# Editing a nanobody against an HxlR-type helix-turn-helix protein

The target is an HTH hxlR-type domain-containing protein from Bacillota, and the sequence used here may be just one domain of it.

Target sequence: MIEYKNKKYVCLLDLGFETIRGKWKSIIICHLYKGPKRFLELQRVTSGVSQKVLTEKLKELEEEEIVERIVYAEVPPRVEYKLSEKGRELGKAMKLIEEWSVKYYGNK

The binding site on the target spans helices (F39, L40, Q43, Q51, K52, T55, L58, K59, E62), strands (R69, V71, V79, Y81) and loops (R38, V75, P76, P77). It mixes nonpolar surface with polar and charged side chains.

The binder is a 114-residue nanobody, numbered sequentially along its chain rather than by an antibody scheme.

Starting nanobody: QVQLVETGGGLVQPGGSLRLSCTASGFIFSYLLPTWYRQAPGKQRELVAVIDGRDGSTNYTDSVRGRFTISRDNTKNMVYLQMNSLKPEDTAVYYCNVEDVDSWGQGTQVTVSS

All structures and binding effects described here are computed, and none has been measured in a laboratory. Each mutant is made from the current lead, the best design so far, and is compared with it.

## F27V/Y31R/L32I/D52N

Three of these edits fall in the nanobody's CDR1. There F27 grazes target Q51, L32 rests against F39, and Y31 lies among F39, T55, L58, K59, R69 and Y81, hydrogen bonding to E62 and, through backbone, to R69. In CDR2, D52 forms a salt bridge with target R69.

The mutant is expected to be a much weaker binder, and the starting design stays. No reliable binding pose emerges. Losing a well-embedded ring and a salt bridge together could explain this, but the four edits cannot be judged separately.

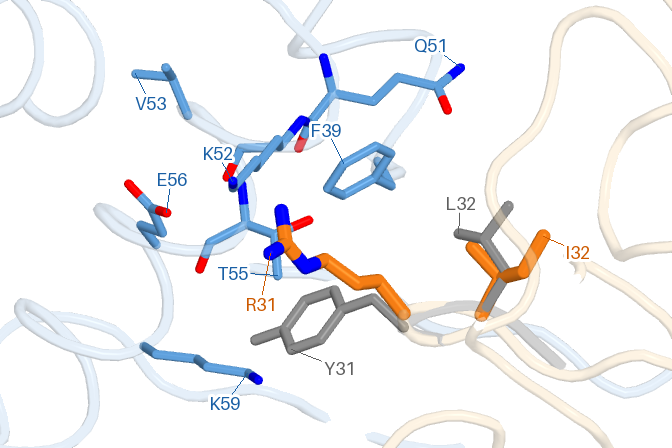
Y31R and L32I laid onto the earlier pose near target F39, T55 and K59, with old side chains in gray, new ones in orange and target residues in blue. The close-ups each come from a single predicted structure, whose polar contacts are dashed; the text follows the consensus of the predictions, so the two can differ.

## D100A

D100, in CDR3, touches target R38 and L40, making a salt bridge to the first and a hydrogen bond to the backbone of the second.

With alanine here, the nanobody is expected to be a stronger binder, and D100A enters the current lead. A100 sits against target F39 and Q51, while binder Y37 gains contact with P76 and binder D102 with L40. Binder G26 loses its hydrogen bond to Q51, Y31 leaves F39 and L33 leaves R78. Such scattered changes suggest that the small side chain lets the interface settle differently, offsetting the lost salt bridge.

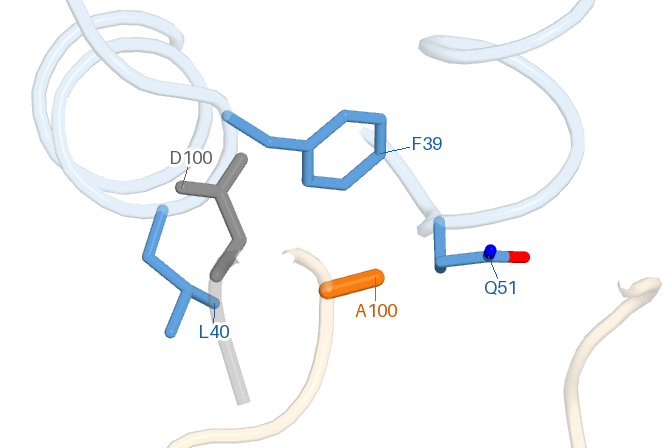
D100A with the old binder laid onto the new pose, beside target F39, L40 and Q51.

## Y31R/L32Y/L33A/V101L

Binder Y31 still occupies its site by target E62 and R69, and L32 touches F39. Their CDR1 neighbor L33 covers target V71, P77 and V79, while V101 in CDR3 only brushes L40.

A much weaker binder is expected, so the edits are dropped. The complex cannot be modelled with confidence. Changing the size or charge of three consecutive contact residues probably spoils the fit of CDR1, and it masks any effect of V101L.

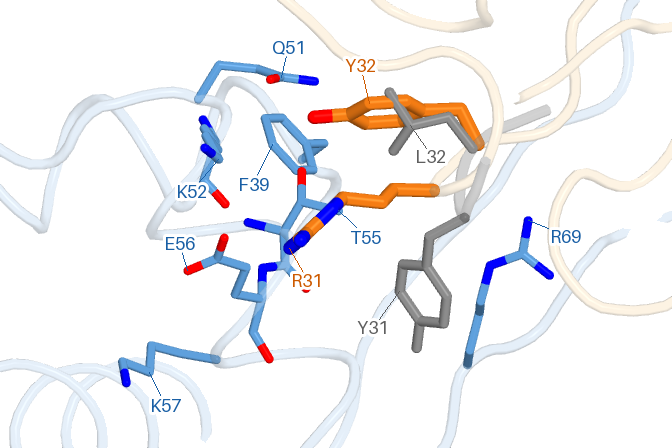
Y31R and L32Y laid onto the earlier pose, near target F39, T55 and R69.

## L33I

This edit swaps binder L33, which lies on the nonpolar patch of target V71, P77 and V79, for its isomer.

The result is expected to be a much weaker binder, and leucine stays. There is no dependable pose to inspect. Isoleucine is just as hydrophobic but branches closer to the backbone, so shape is the likely problem, either against the target or within the loop.

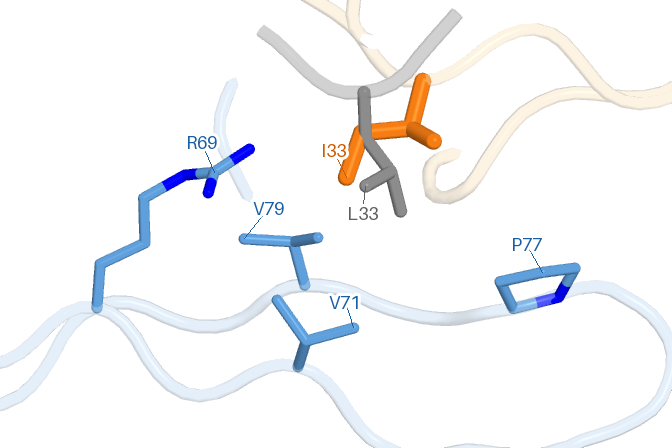
L33I near target R69, V71, P77 and V79.

## G26M/F27S/E99I/V101L

In CDR1, G26 skims target Q51 and F27 leans on it. In CDR3, E99 is only loosely in touch with target F39, L40, R69, V79 and Y81, and V101 with L40.

This mutant is expected to be a stronger binder and becomes the current lead, with all four edits carried forward. M26 lies against target Q51 and K52, and S27 just reaches K52. I99 meets P77, and L101 nestles against F39, L40 and Q51. The binder's N-terminal Q1 and the backbone of V2 gain hydrogen bonds to Q51, while the contacts of I28 with K52, Y37 with P76 and D102 with L40 fall away.

Nonpolar side chains now fill positions that made little contact, which plausibly explains the gain. No single edit can take the credit.

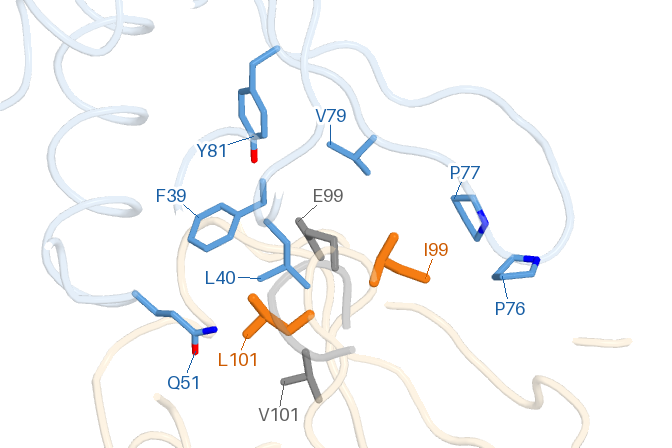
E99I and V101L among target F39, L40, Q51, P77 and V79.

## R54H

R54, in CDR2, forms a salt bridge with target E62 and also lies against R69, despite their like charges.

Histidine is expected to make the nanobody a weaker binder and is not kept. H54 makes only glancing contact with R69, and binder Q1 loses its hydrogen bond to Q51. Shorter and mostly neutral, histidine gives up the pairing with E62, which seems to be worth more than relief from the nearby positive charge.

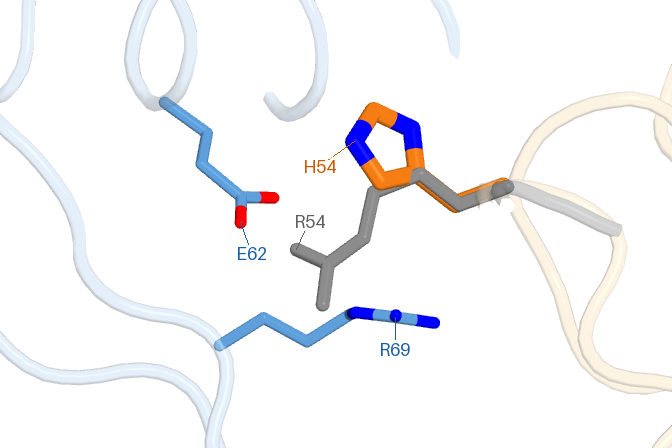
R54H beside target E62 and R69.

## A100D

Binder A100 now touches target F39. This edit restores the starting aspartate.

The mutant is expected to be a stronger binder, and it takes over as the current lead. D100 again contacts target R38 and forms a salt bridge with it. Alanine was favored earlier, but both neighboring positions have since changed. With L101 covering F39 and Q51, position 100 may be free to serve R38. An edit's value can depend on its background, so an earlier choice is worth retesting.

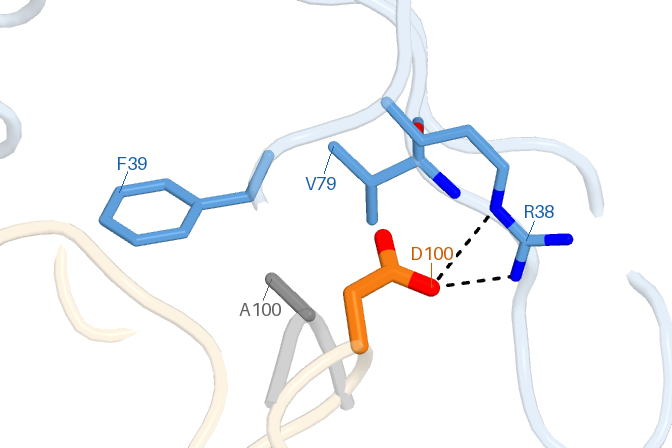
A100D near target R38, F39 and V79.

## L101Q

Binder L101 fits against target F39, L40 and Q51.

Glutamine here is expected to give a much weaker binder, so L101 remains. Q101 keeps contact with L40 and hydrogen bonds to Q51, but it leaves F39, and binder L32 loses T55. The new hydrogen bond apparently cannot repay the loss of nonpolar contact with the phenylalanine ring.

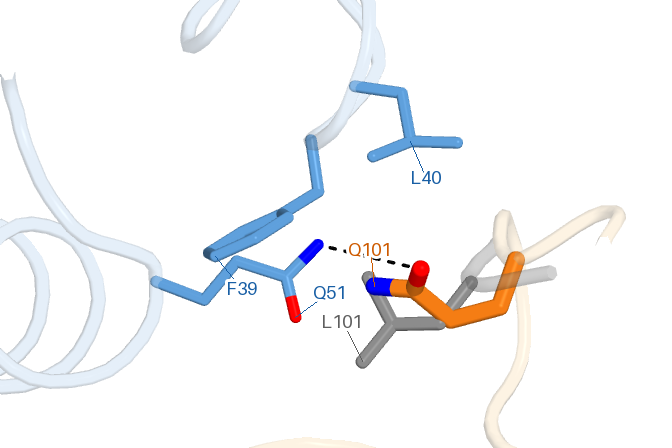
L101Q beside target F39, L40 and Q51.

## Y31T

Binder Y31 touches target T55, L58, K59, E62, R69 and Y81, with hydrogen bonds to E62 and R69.

The threonine mutant is expected to be a much weaker binder and is set aside. T31 retains T55, K59 and the backbone hydrogen bond to R69, but no longer reaches L58, E62 or Y81. Binder R54 shifts from E62 toward K59, and L33 picks up P77. Threonine has a hydroxyl too, but seems too short to fill the space or deliver that group to E62.

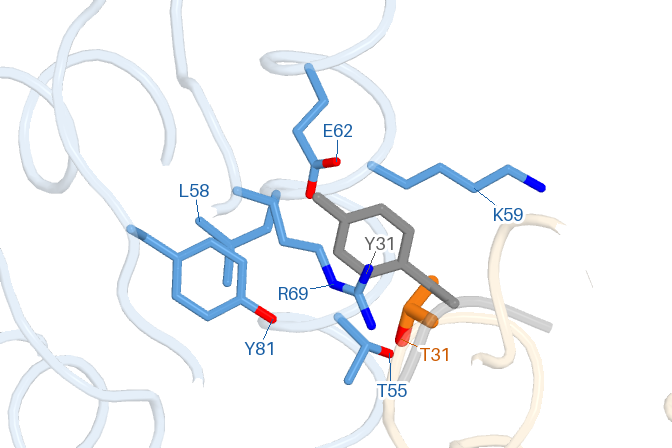
Y31T among target T55, L58, K59, E62, R69 and Y81.

## S27A

S27 sits at the edge of CDR1, in faint contact with target K52.

Predicted binding is essentially unchanged, and the current lead keeps serine. A27 makes the same faint contact, which suggests that the hydroxyl contributes little.

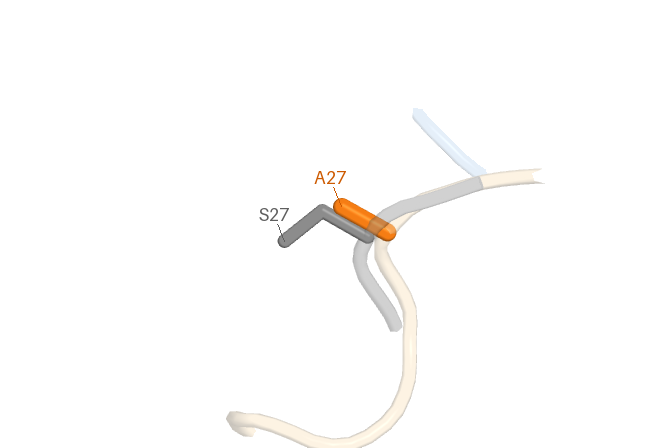
S27A, with no target residue close enough to be drawn.

## L32M

Binder L32 lies against both F39 and T55 of the target.

Methionine is expected to yield a weaker binder, and the edit is discarded. M32 holds on to F39 but loses T55. A flexible, unbranched chain may fill this space less snugly than leucine does.

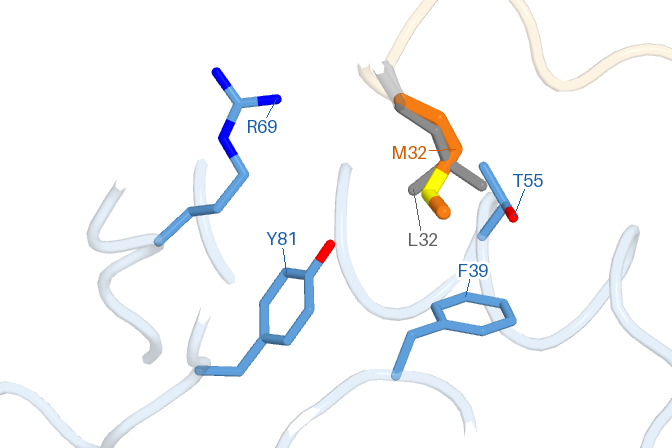
L32M near target F39, T55, R69 and Y81.

## S27R/I28S/S30G/Y31R

All four edits are in CDR1. S27 lightly touches target K52, I28 skims Q51, K52 and T55, and S30 grazes K59. Y31 holds its extensive site around E62 and R69.

Together they are expected to produce a much weaker binder, and none is retained. No convincing pose is found. Replacing Y31 is a likely cause, given Y31T, although added positive charge near target K52, K59 and R69 or a looser loop could also contribute.

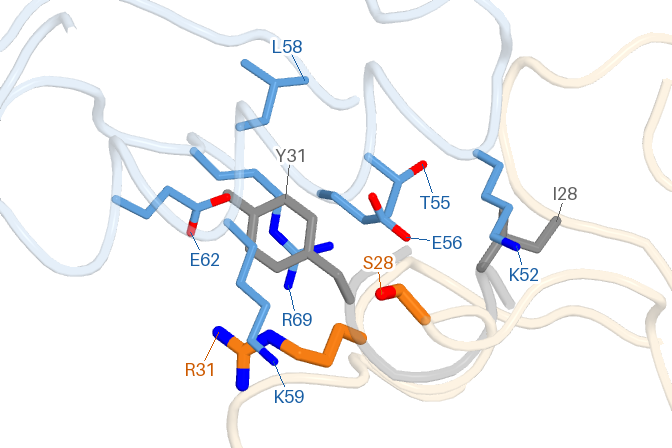
Y31R and I28S near target K52, T55, K59, E62 and R69.

## S30T/L32I/D52E/I99P

These edits span all three CDRs. S30 is marginally in contact with target K59, L32 meets F39 and T55, D52 pairs with R69, and I99 rests on P77.

The current lead stays, because this mutant is expected to be a much weaker binder. Its placement on the target is uncertain. Three of the edits look conservative, yet each alters branching or reach, and proline constrains the CDR3 backbone. Any of them could be responsible.

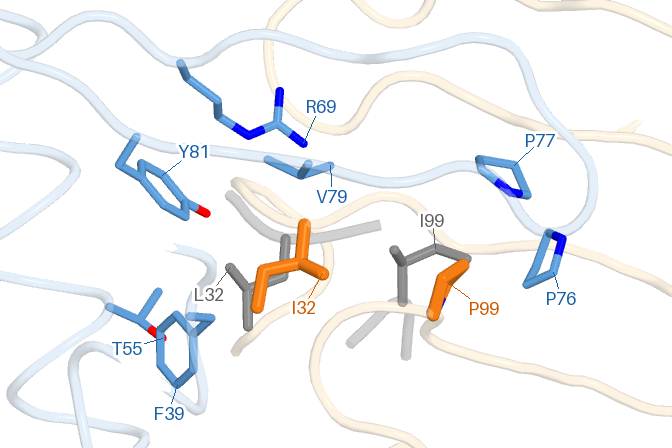
L32I and I99P near target F39, T55, P77 and V79.

## I28Q

Binder I28 has only light contact with target Q51, K52 and T55.

With glutamine, the nanobody is expected to be a much weaker binder, so isoleucine is kept. Q28 brushes T55, E56 and K59. Binder I99 gains V79, but Y31 loses its close fit against R69 and Y81, and Q1 loses its hydrogen bond to Q51. Direct contacts at position 28 hardly explain so large an effect. I28 may instead help shape CDR1 and position Y31.

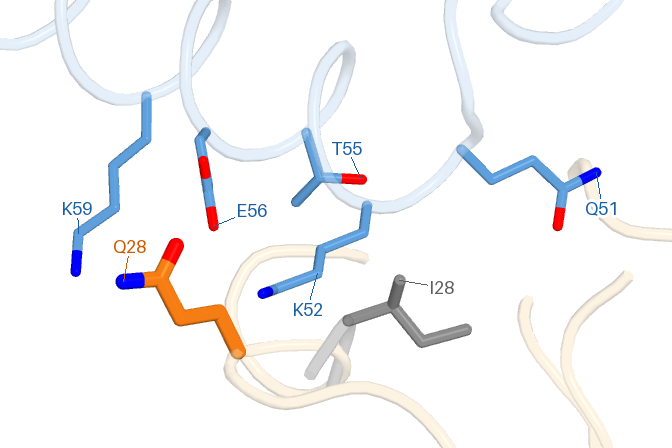
I28Q near target Q51, K52, T55, E56 and K59.

## L32I

Here binder L32, in contact with target F39 and T55, becomes isoleucine with no accompanying edits.

A much weaker binder is expected, and L32 stays. Like methionine, I32 keeps F39 and loses T55. The larger penalty is not evident from the contacts, though branching next to the backbone may strain the loop. This edit could account for much of the predicted loss in the two combinations that contained it.

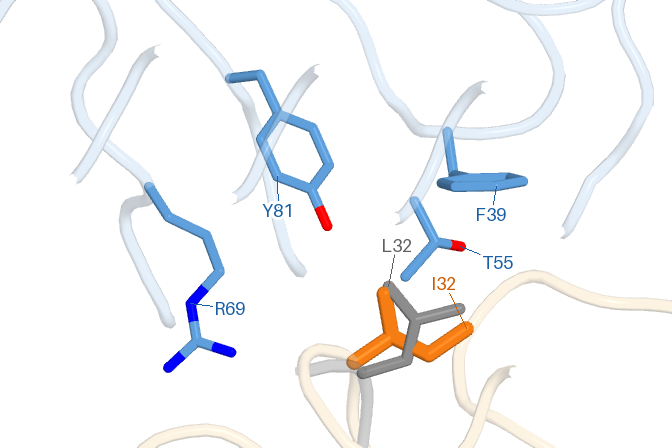
L32I near target F39, T55, R69 and Y81.

## L33E

In the current lead, binder L33 covers target V71 and V79.

Glutamate is expected to make this a much weaker binder and is not adopted. The modelling gives no trustworthy pose. Burying a charge against valines is probably costly, and since isoleucine also fared badly, the position seems to need both leucine's shape and its nonpolar character.

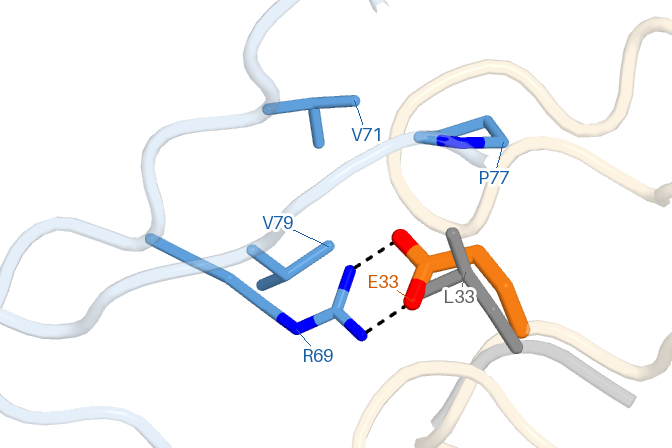
L33E near target R69, V71, P77 and V79.

## I28G/Y31L/D100E/L101I

In CDR1, I28 skims target Q51, K52 and T55, and Y31 fills its site by E62 and R69. In CDR3, D100 pairs with target R38, and L101 contacts F39, L40 and Q51.

This combination is expected to be a much weaker binder, leaving the current lead in place. G28 just reaches T55, and L31 keeps only K59. E100 trades R38 for a salt bridge with R69 and contact with F39 and V79, while I101 loses L40. Binder L33 gains P77, but V2 loses its hydrogen bond to Q51 and R54 its close contact with E62. The new salt bridge seems unable to offset these losses, though the blame cannot be assigned to one edit.

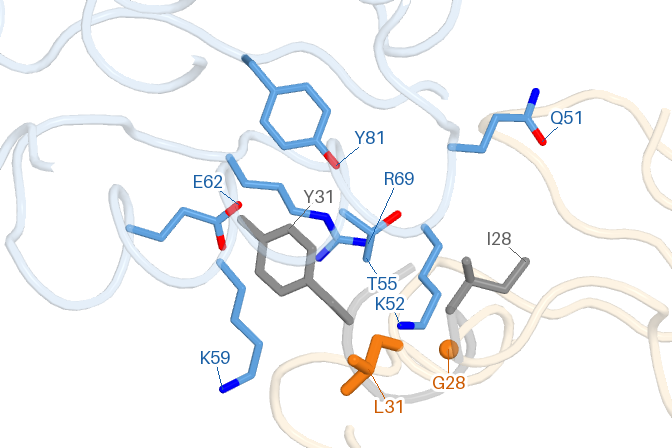
Y31L and I28G near target Q51, T55, K59, E62, R69 and Y81.

## D102T

D102, in CDR3, lies at the fringe of the interface, just within reach of target L40.

The mutant is expected to bind about as well as the current lead, which keeps aspartate. T102 touches L40 just as lightly, so the charge here appears to matter little.

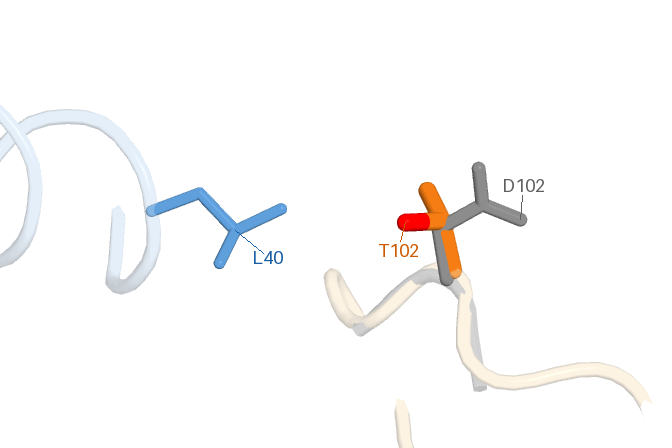
D102T beside target L40.

## The final design and what the target favors

The best design overall carries G26M/F27S/E99I/V101L, with position 100 back at its original aspartate. It is expected to be a much stronger binder than the starting nanobody, and its interface is modelled with confidence.

Final nanobody: QVQLVETGGGLVQPGGSLRLSCTASMSIFSYLLPTWYRQAPGKQRELVAVIDGRDGSTNYTDSVRGRFTISRDNTKNMVYLQMNSLKPEDTAVYYCNVIDLDSWGQGTQVTVSS

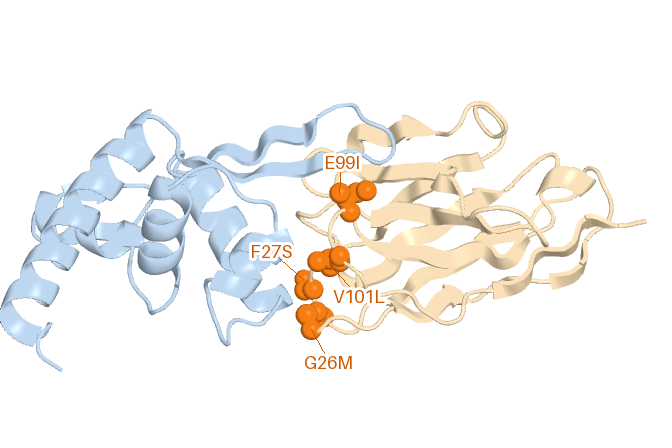
The final complex, with the target in pale blue, the binder in pale orange and the side chains that differ from the start as orange spheres.

The predictions favor a CDR1 core of exact shapes. Binder position 31 wants a tyrosine that reaches target L58 and Y81 and hydrogen bonds to E62. Position 32 wants leucine against F39 and T55, and position 33 leucine over V71 and V79. I28 is worth preserving despite its light contact.

Around that core, they favor nonpolar side chains: L101 on target F39, L40 and Q51, along with M26 by Q51 and K52 and I99 on P77, though the last two are never tested alone. Complementary charges complete the interface, with binder R54 facing E62 and D100 facing R38 in the final CDR3 setting. Binder D52 also pairs with R69, but its contribution is not isolated. Positions 27 and 102 tolerate the small substitutions tried.

The predictions argue against shrinking Y31, giving up R54's salt bridge, or placing polar side chains at 28, 33 or 101. They also warn against treating hydrophobic residues as interchangeable, since even isoleucine for leucine at 32 or 33 carries a large computed cost.